Side-chain changes in a nanobody against an acyl carrier protein

The target is an acyl carrier protein from Phascolarctobacterium sp., and the binder is a nanobody of 122 residues.

Target sequence: MELKEKLALIEEIFDVEEGSLTPETLLADVDEWDSIAALSLIVMLDENFEKTVSGAQIKALESVNDILVYMN

Starting binder sequence: QVQLVESGGGSAQPGGSLRLSCAVSGSTLRPFYIGWFRQAPGKQRELVARIFSFRDSTNYADSVKGRFTISRDNGWNTVYLQSNSLKPEDSAVYYCNVILADEPRLSVWYYWGQGTQVTVSS

The site is mostly helical. It centres on the target's stretch from Ser35 to Glu47, flanked by Glu12 to Asp15 and by Gly55 to Lys59. Residues are numbered sequentially along each chain, without an antibody numbering scheme.

All structures and outcomes here are computed, and none has been checked by experiment. Each trial alters the parent sequence, meaning the best binder so far, and is judged against it.

1. Glutamate in place of Pro104 and phenylalanine in place of Val108, both in CDR3, are together predicted to be harmless. Val108 only grazes the target's Leu39 and Ile42, whereas the larger ring rests against Ile42, Val43 and Asp46. Glu104 gives up proline's faint contact with the target's Lys59. Elsewhere, the target's Glu47 trades a hydrogen bond from the binder's Tyr33 for a salt bridge with its Arg50. The added packing brings no net gain, and neither change is kept.

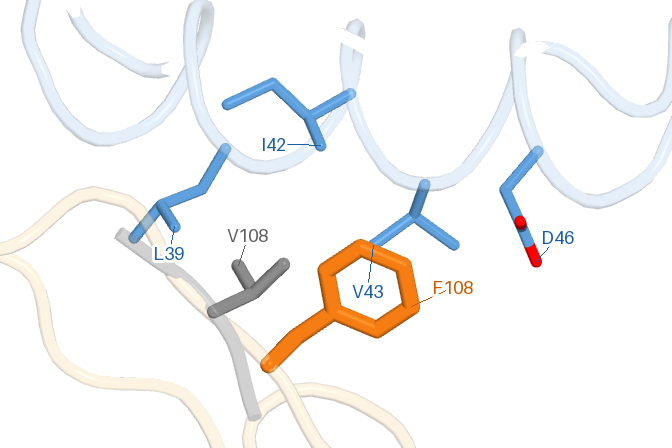
Phenylalanine in place of Val108 near the target's Leu39, Ile42, Val43 and Asp46, with the old side chain gray, the new one orange and target residues blue. Dashes in these pictures mark polar contacts in a single prediction; the description keeps to bonds found in a majority of the models.

2. Alanine in place of Phe32 in CDR1, with methionine in place of Ile99 in CDR3, is predicted to weaken binding sharply. Phe32 covers the target's Ile36, Leu39, Ser40 and Val43, a largely nonpolar patch with which alanine keeps no lasting contact. Met99 still meets Val43, but the binder's Tyr110 loses its hydrogen bond to the target's Asp46. Uncovering the patch is a plausible cause, although the two changes cannot be separated. Both are dropped.

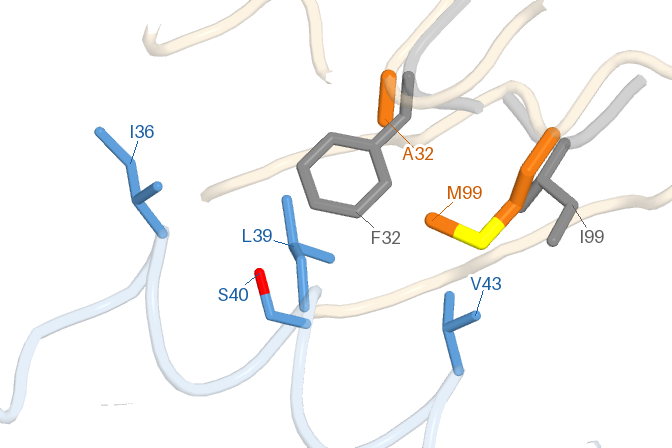
Alanine in place of Phe32 and methionine in place of Ile99, with the target's Ile36, Leu39, Ser40 and Val43.

3. Leucine in place of Arg55 in CDR2 leaves predicted binding about the same. Arginine skims the target's Glu12, Ile13 and Asp15, while leucine skims Ile13, Ile36 and Ser40, and the binder's Ser57 gains a hydrogen bond to the target's Glu12. Neither side chain at position 55 is closely engaged, which may explain why losing the charge matters so little. Arg55 stays.

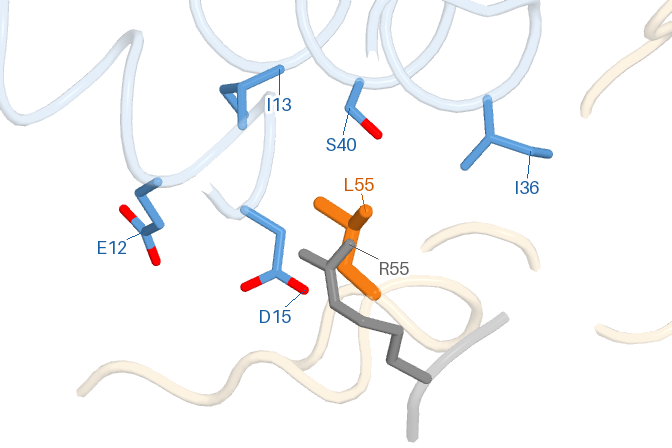
Leucine in place of Arg55, with the target's Glu12, Ile13, Asp15, Ile36 and Ser40.

4. With tryptophan in place of Phe32 and serine in place of Tyr110 in CDR3, the binder underperforms in silico. Despite its size, tryptophan covers less of the target, holding Ile36 and Leu39 but releasing Ser40 and Val43. Serine, much shorter than tyrosine, does not maintain the hydrogen bond to the target's Asp46. Either loss could be responsible, and the parent sequence is retained.

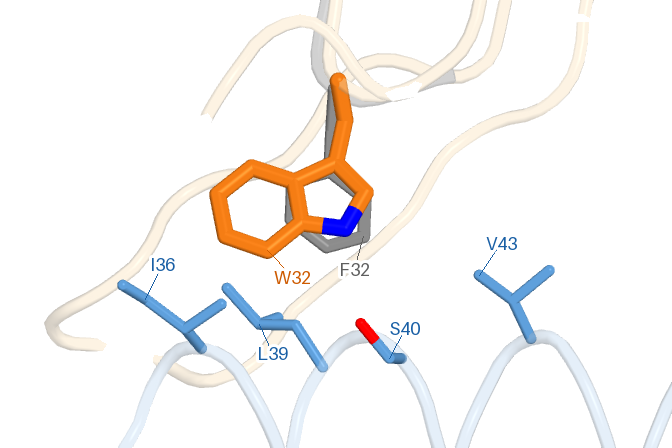
Tryptophan in place of Phe32, with the target's Ile36, Leu39, Ser40 and Val43.

5. Phenylalanine in place of Ile99 is predicted to be harmful. The ring keeps isoleucine's contact with the target's Val43 and extends to Ile42, but the hydrogen bond between the binder's Tyr110 and the target's Asp46 disappears. It also disappears alongside Met99 in trial 2, which suggests that a longer side chain here disturbs a neighbouring polar contact. Ile99 remains.

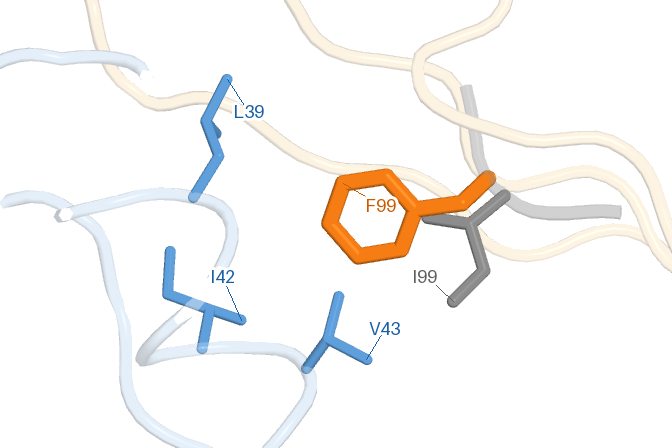
Phenylalanine in place of Ile99, with the target's Leu39, Ile42 and Val43.

6. Alanine in place of Ser53 in CDR2 is predicted to strengthen binding. Neither residue makes a lasting contact with the target, so the effect is presumably indirect, perhaps through the shape of the loop. The binder's Phe52 moves from the target's Val43 to Ile36, and its Phe32 also leaves Val43. Its Arg50 forms a salt bridge to the target's Glu47, replacing the hydrogen bond from Tyr33. Much the same rearrangement occurs in earlier trials without benefit, so it does not explain the gain by itself. Ala53 enters the parent sequence.

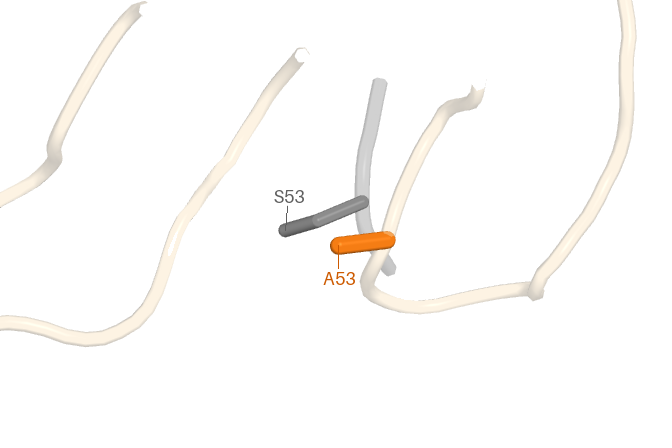
Alanine in place of Ser53, with no target residue close enough to be drawn.

7. A variant with proline in place of Arg30 in CDR1 and arginine in place of Ser107 in CDR3 outperforms the parent sequence in silico. Position 30 stays clear of the target, and position 107 only brushes the target's Leu39 before and after. The new contact is a hydrogen bond from the binder's Tyr33 to the target's Ser40. Proline may steady CDR1 by restricting its backbone, but neither change can be credited alone. Both are carried forward.

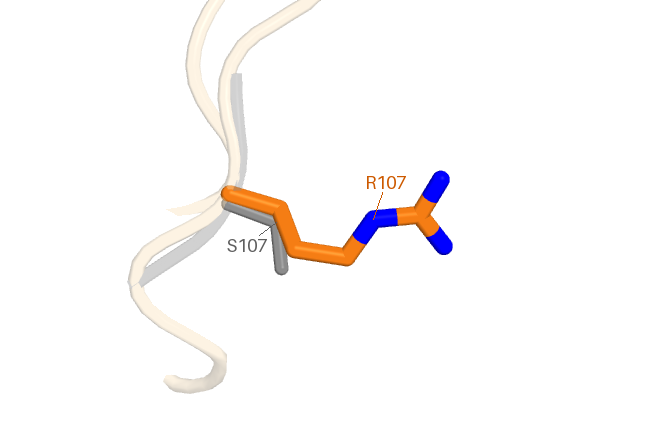
Arginine in place of Ser107, with no target residue near enough to be shown.

8. Leucine in place of Phe32, together with histidine in place of Phe52 in CDR2, is predicted to be helpful. Leucine keeps the contact with the target's Leu39 while giving up Ile36 and Ser40. Position 52 exchanges packing against Ile36 for a hydrogen bond to Ser40, which the binder's Tyr33 no longer makes. In CDR3, Val108 settles against the target's Leu39, while Ala101 eases off that residue and Leu106 leaves the target's Ala38. Histidine offers the serine hydroxyl a polar partner that phenylalanine cannot, and this may contribute to the gain. The pair joins the parent sequence.

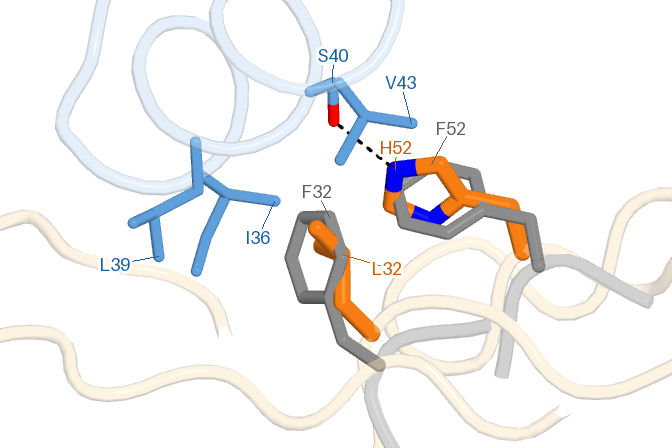
Leucine in place of Phe32 and histidine in place of Phe52, with the target's Ile36, Leu39, Ser40 and Val43.

9. Histidine in place of Tyr33 in CDR1 is predicted to weaken binding. Both rings lie against the target's Val43, and no other contact shifts, so the contacts do not explain the result. The smaller, more polar histidine may simply be a poorer cover for a nonpolar side chain. Tyr33 is retained.

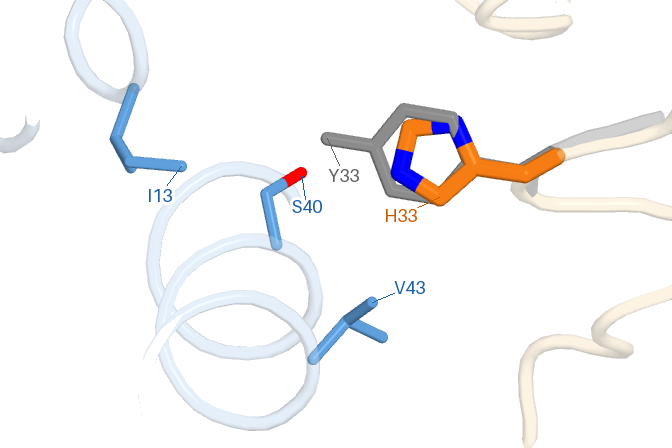
Histidine in place of Tyr33, with the target's Ile13, Ser40 and Val43.

10. Tyrosine in place of Phe54 in CDR2 and tyrosine in place of Trp109 in CDR3 are predicted to be harmless as a pair. Either ring at position 54 rests against the target's Ile36, and the added hydroxyl finds no partner on the target. Position 109 has no lasting target contact in either form. The interface appears indifferent to these aromatic exchanges, and neither is adopted.

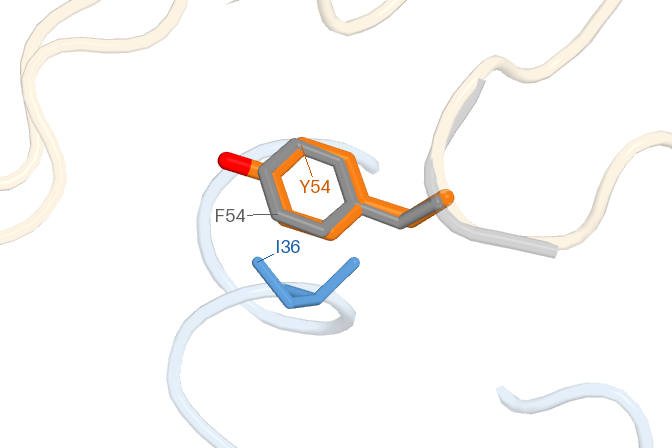
Tyrosine in place of Phe54, with the target's Ile36.

11. Isoleucine in place of His52, combined with tyrosine in place of Val108, is predicted to be very harmful. The variant cannot be placed reliably on the target, so only the parent's contacts can guide an explanation. Isoleucine cannot reproduce the hydrogen bond to the target's Ser40, and tyrosine may crowd the spot where valine meets the target's Leu39 and Val43. An earlier parent tolerates phenylalanine at 108 in trial 1, so bulk alone is an uncertain explanation. Both changes are discarded.

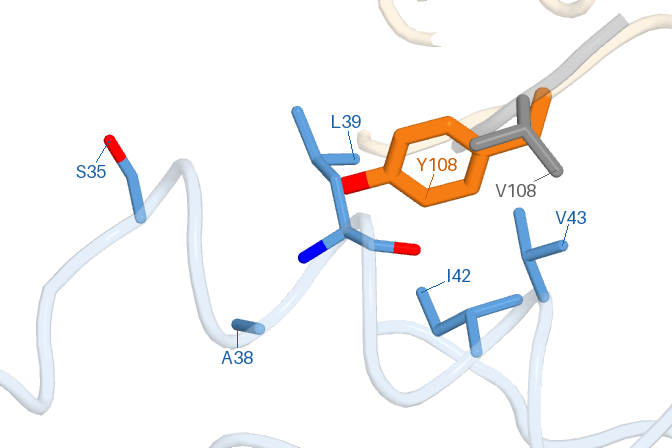
Tyrosine in place of Val108, laid onto the parent's pose, with the target's Ser35, Ala38, Leu39, Ile42 and Val43.

12. The binder underperforms in silico with lysine in place of Tyr33 and glutamine in place of Tyr110. Lys33 loses the packing against the target's Val43, and Gln110 loses the hydrogen bond to the target's Asp46. A hydrogen bond gained between the binder's Arg55 and the backbone of the target's Glu12 does not make up the difference. Flexible polar chains seem poor substitutes for these rigid rings, and both tyrosines stay.

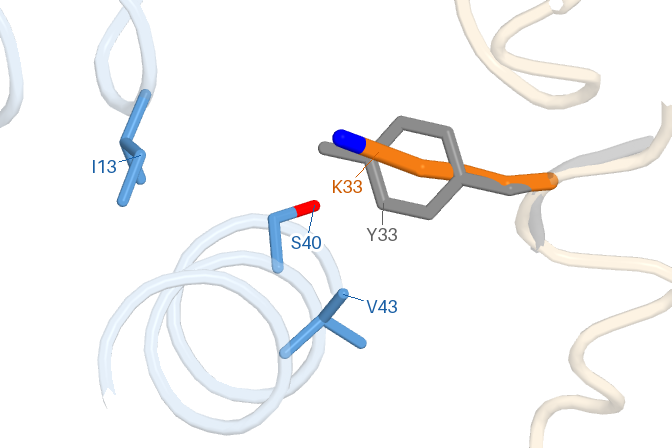
Lysine in place of Tyr33, with the target's Ile13, Ser40 and Val43.

13. Glutamine in place of Asp102 in CDR3, along with isoleucine in place of Val108, is predicted to be harmful. Position 102 remains at the fringe of the target's Leu39. Isoleucine keeps valine's contact with the target's Val43 but exchanges Leu39 for Ile42. The binder's Ala101 and Leu106 regain the target's Leu39 and Ala38 respectively, while its Glu103 stops packing against the target's Ser35. CDR3 appears to seat differently, though this mix of gains and losses points to no clear cause. Neither change is kept.

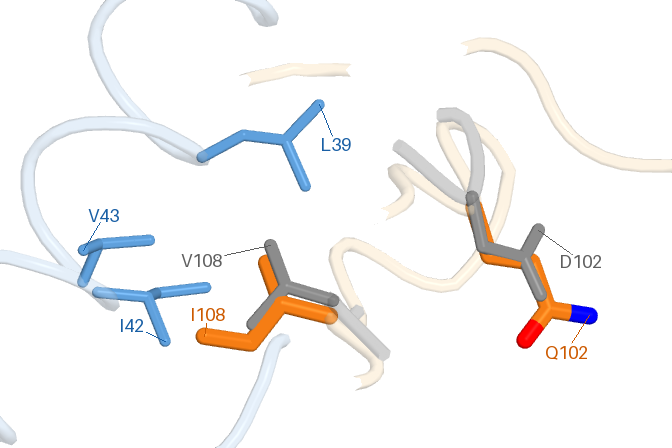
Isoleucine in place of Val108 and glutamine in place of Asp102, with the target's Leu39, Ile42 and Val43.

14. Glutamate in place of Asn59 in CDR2 and aspartate in place of Tyr110 are predicted to weaken binding greatly. No dependable arrangement of the complex emerges. In the parent sequence, Asn59 lies just within reach of the target's Glu12, and Tyr110 donates a hydrogen bond to the target's Asp46. Each change therefore brings a negative charge toward another, making repulsion a reasonable inference. The parent sequence stands.

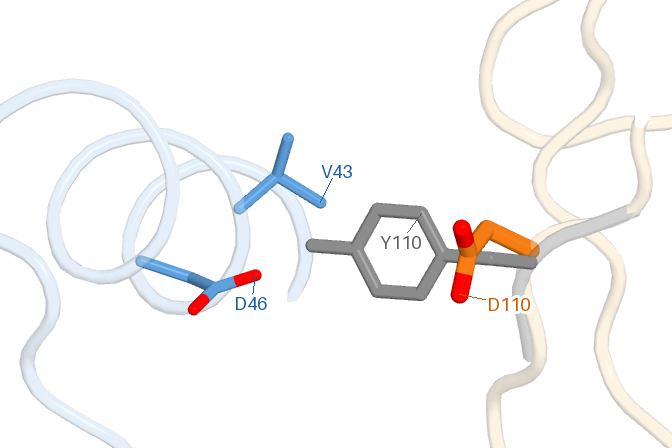
Aspartate in place of Tyr110, laid onto the parent's pose, with the target's Val43 and Asp46.

15. With glutamate in place of Ala101 in CDR3 and phenylalanine in place of Tyr110, the binder underperforms by a wide margin in silico. Its position on the target is again uncertain. Phenylalanine keeps the ring but lacks the hydroxyl that bonds to the target's Asp46, while glutamate puts a charge where alanine lightly touches the target's nonpolar Leu39. Either could be costly, so the trial does not isolate the hydroxyl's value. Both changes are dropped.

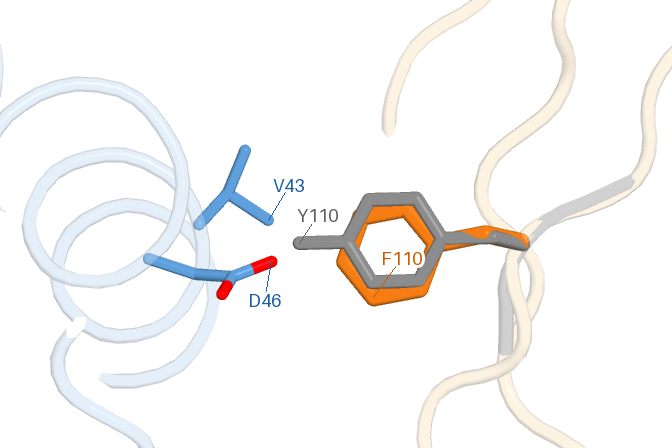
Phenylalanine in place of Tyr110, laid onto the parent's pose, with the target's Val43 and Asp46.

16. Asparagine in place of Leu32 and asparagine in place of Leu106 in CDR3 are together predicted to be severely harmful. The variant has no trustworthy binding geometry to inspect. In the parent sequence, Leu32 meets the target's Leu39, and Leu106 nestles against the target's Gly55, Ile58 and Lys59. Asparagine is close to leucine in size, but its amide is costly to bury without hydrogen-bond partners, so lost hydrophobic packing is the likely cause. Both leucines remain.

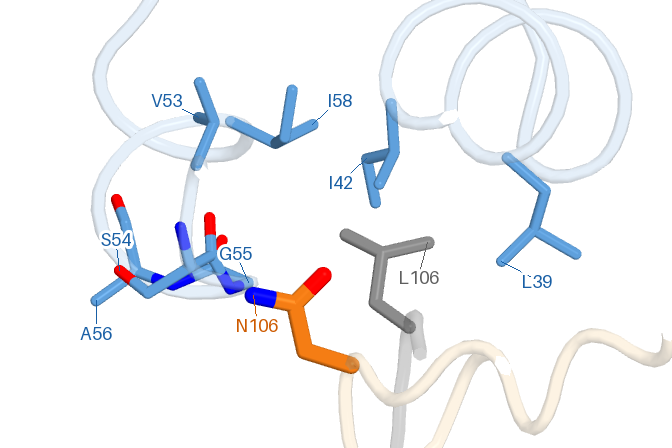
Asparagine in place of Leu106, laid onto the parent's pose, with the target's Leu39, Ile42, Val53, Ser54, Gly55, Ala56 and Ile58.

17. Isoleucine in place of Glu103 and glutamate in place of Arg107, both in CDR3, make little difference to predicted binding. Glu103 lies against the target's Ser35 and hydrogen bonds to it, whereas isoleucine turns to the target's Ile36 and Leu39. Nonpolar packing may offset the lost bond. Position 107 only brushes Leu39 with either charge, consistent with a peripheral role. Neither change is adopted.

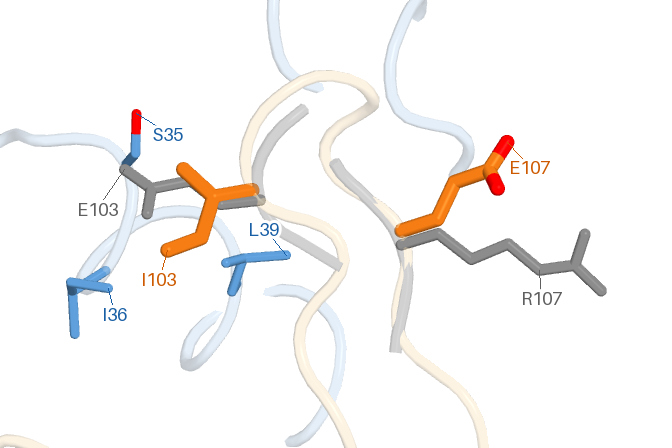
Isoleucine in place of Glu103 and glutamate in place of Arg107, with the target's Ser35, Ile36 and Leu39.

The best design overall is the one from trial 8, which carries Pro30, Leu32, His52, Ala53 and Arg107. It far outperforms the starting binder in silico, and its interface is modelled with confidence.

Final binder sequence: QVQLVESGGGSAQPGGSLRLSCAVSGSTLPPLYIGWFRQAPGKQRELVARIHAFRDSTNYADSVKGRFTISRDNGWNTVYLQSNSLKPEDSAVYYCNVILADEPRLRVWYYWGQGTQVTVSS

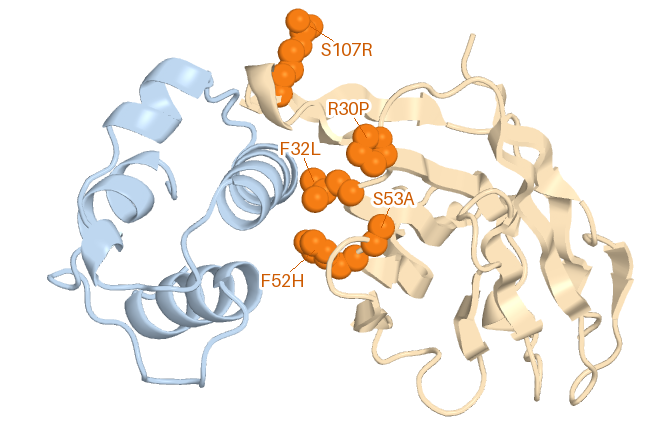
The final complex, with the target pale blue, the binder pale orange and the side chains that differ from the start as orange spheres.

The predictions favor a binder that covers the target's exposed hydrophobic side chains with well-fitted nonpolar groups. The binder's Leu32 and Val108 cover Leu39, its Tyr33, Ile99 and Val108 surround Val43, and its Leu106 lies against Gly55, Ile58 and Lys59. Over the target's Ile36, either phenylalanine or tyrosine serves at binder position 54.

Around this core, the favored design matches polar groups: the binder's His52 with the target's Ser40, Arg50 with Glu47, and Tyr110 with Asp46. Every variant lacking Tyr110 fares worse in silico, although each also carries a second change. Binder positions 55, 103 and 107 appear more permissive. Alanine is favored over serine at 53 even without a target contact.

The predictions argue against histidine at binder position 33 and phenylalanine at 99. On the less direct evidence of paired changes, they also disfavor very small or polar residues at the hydrophobic contacts, loss of the hydrogen-bonding group at 52, and acidic residues facing the target's Glu12 and Asp46.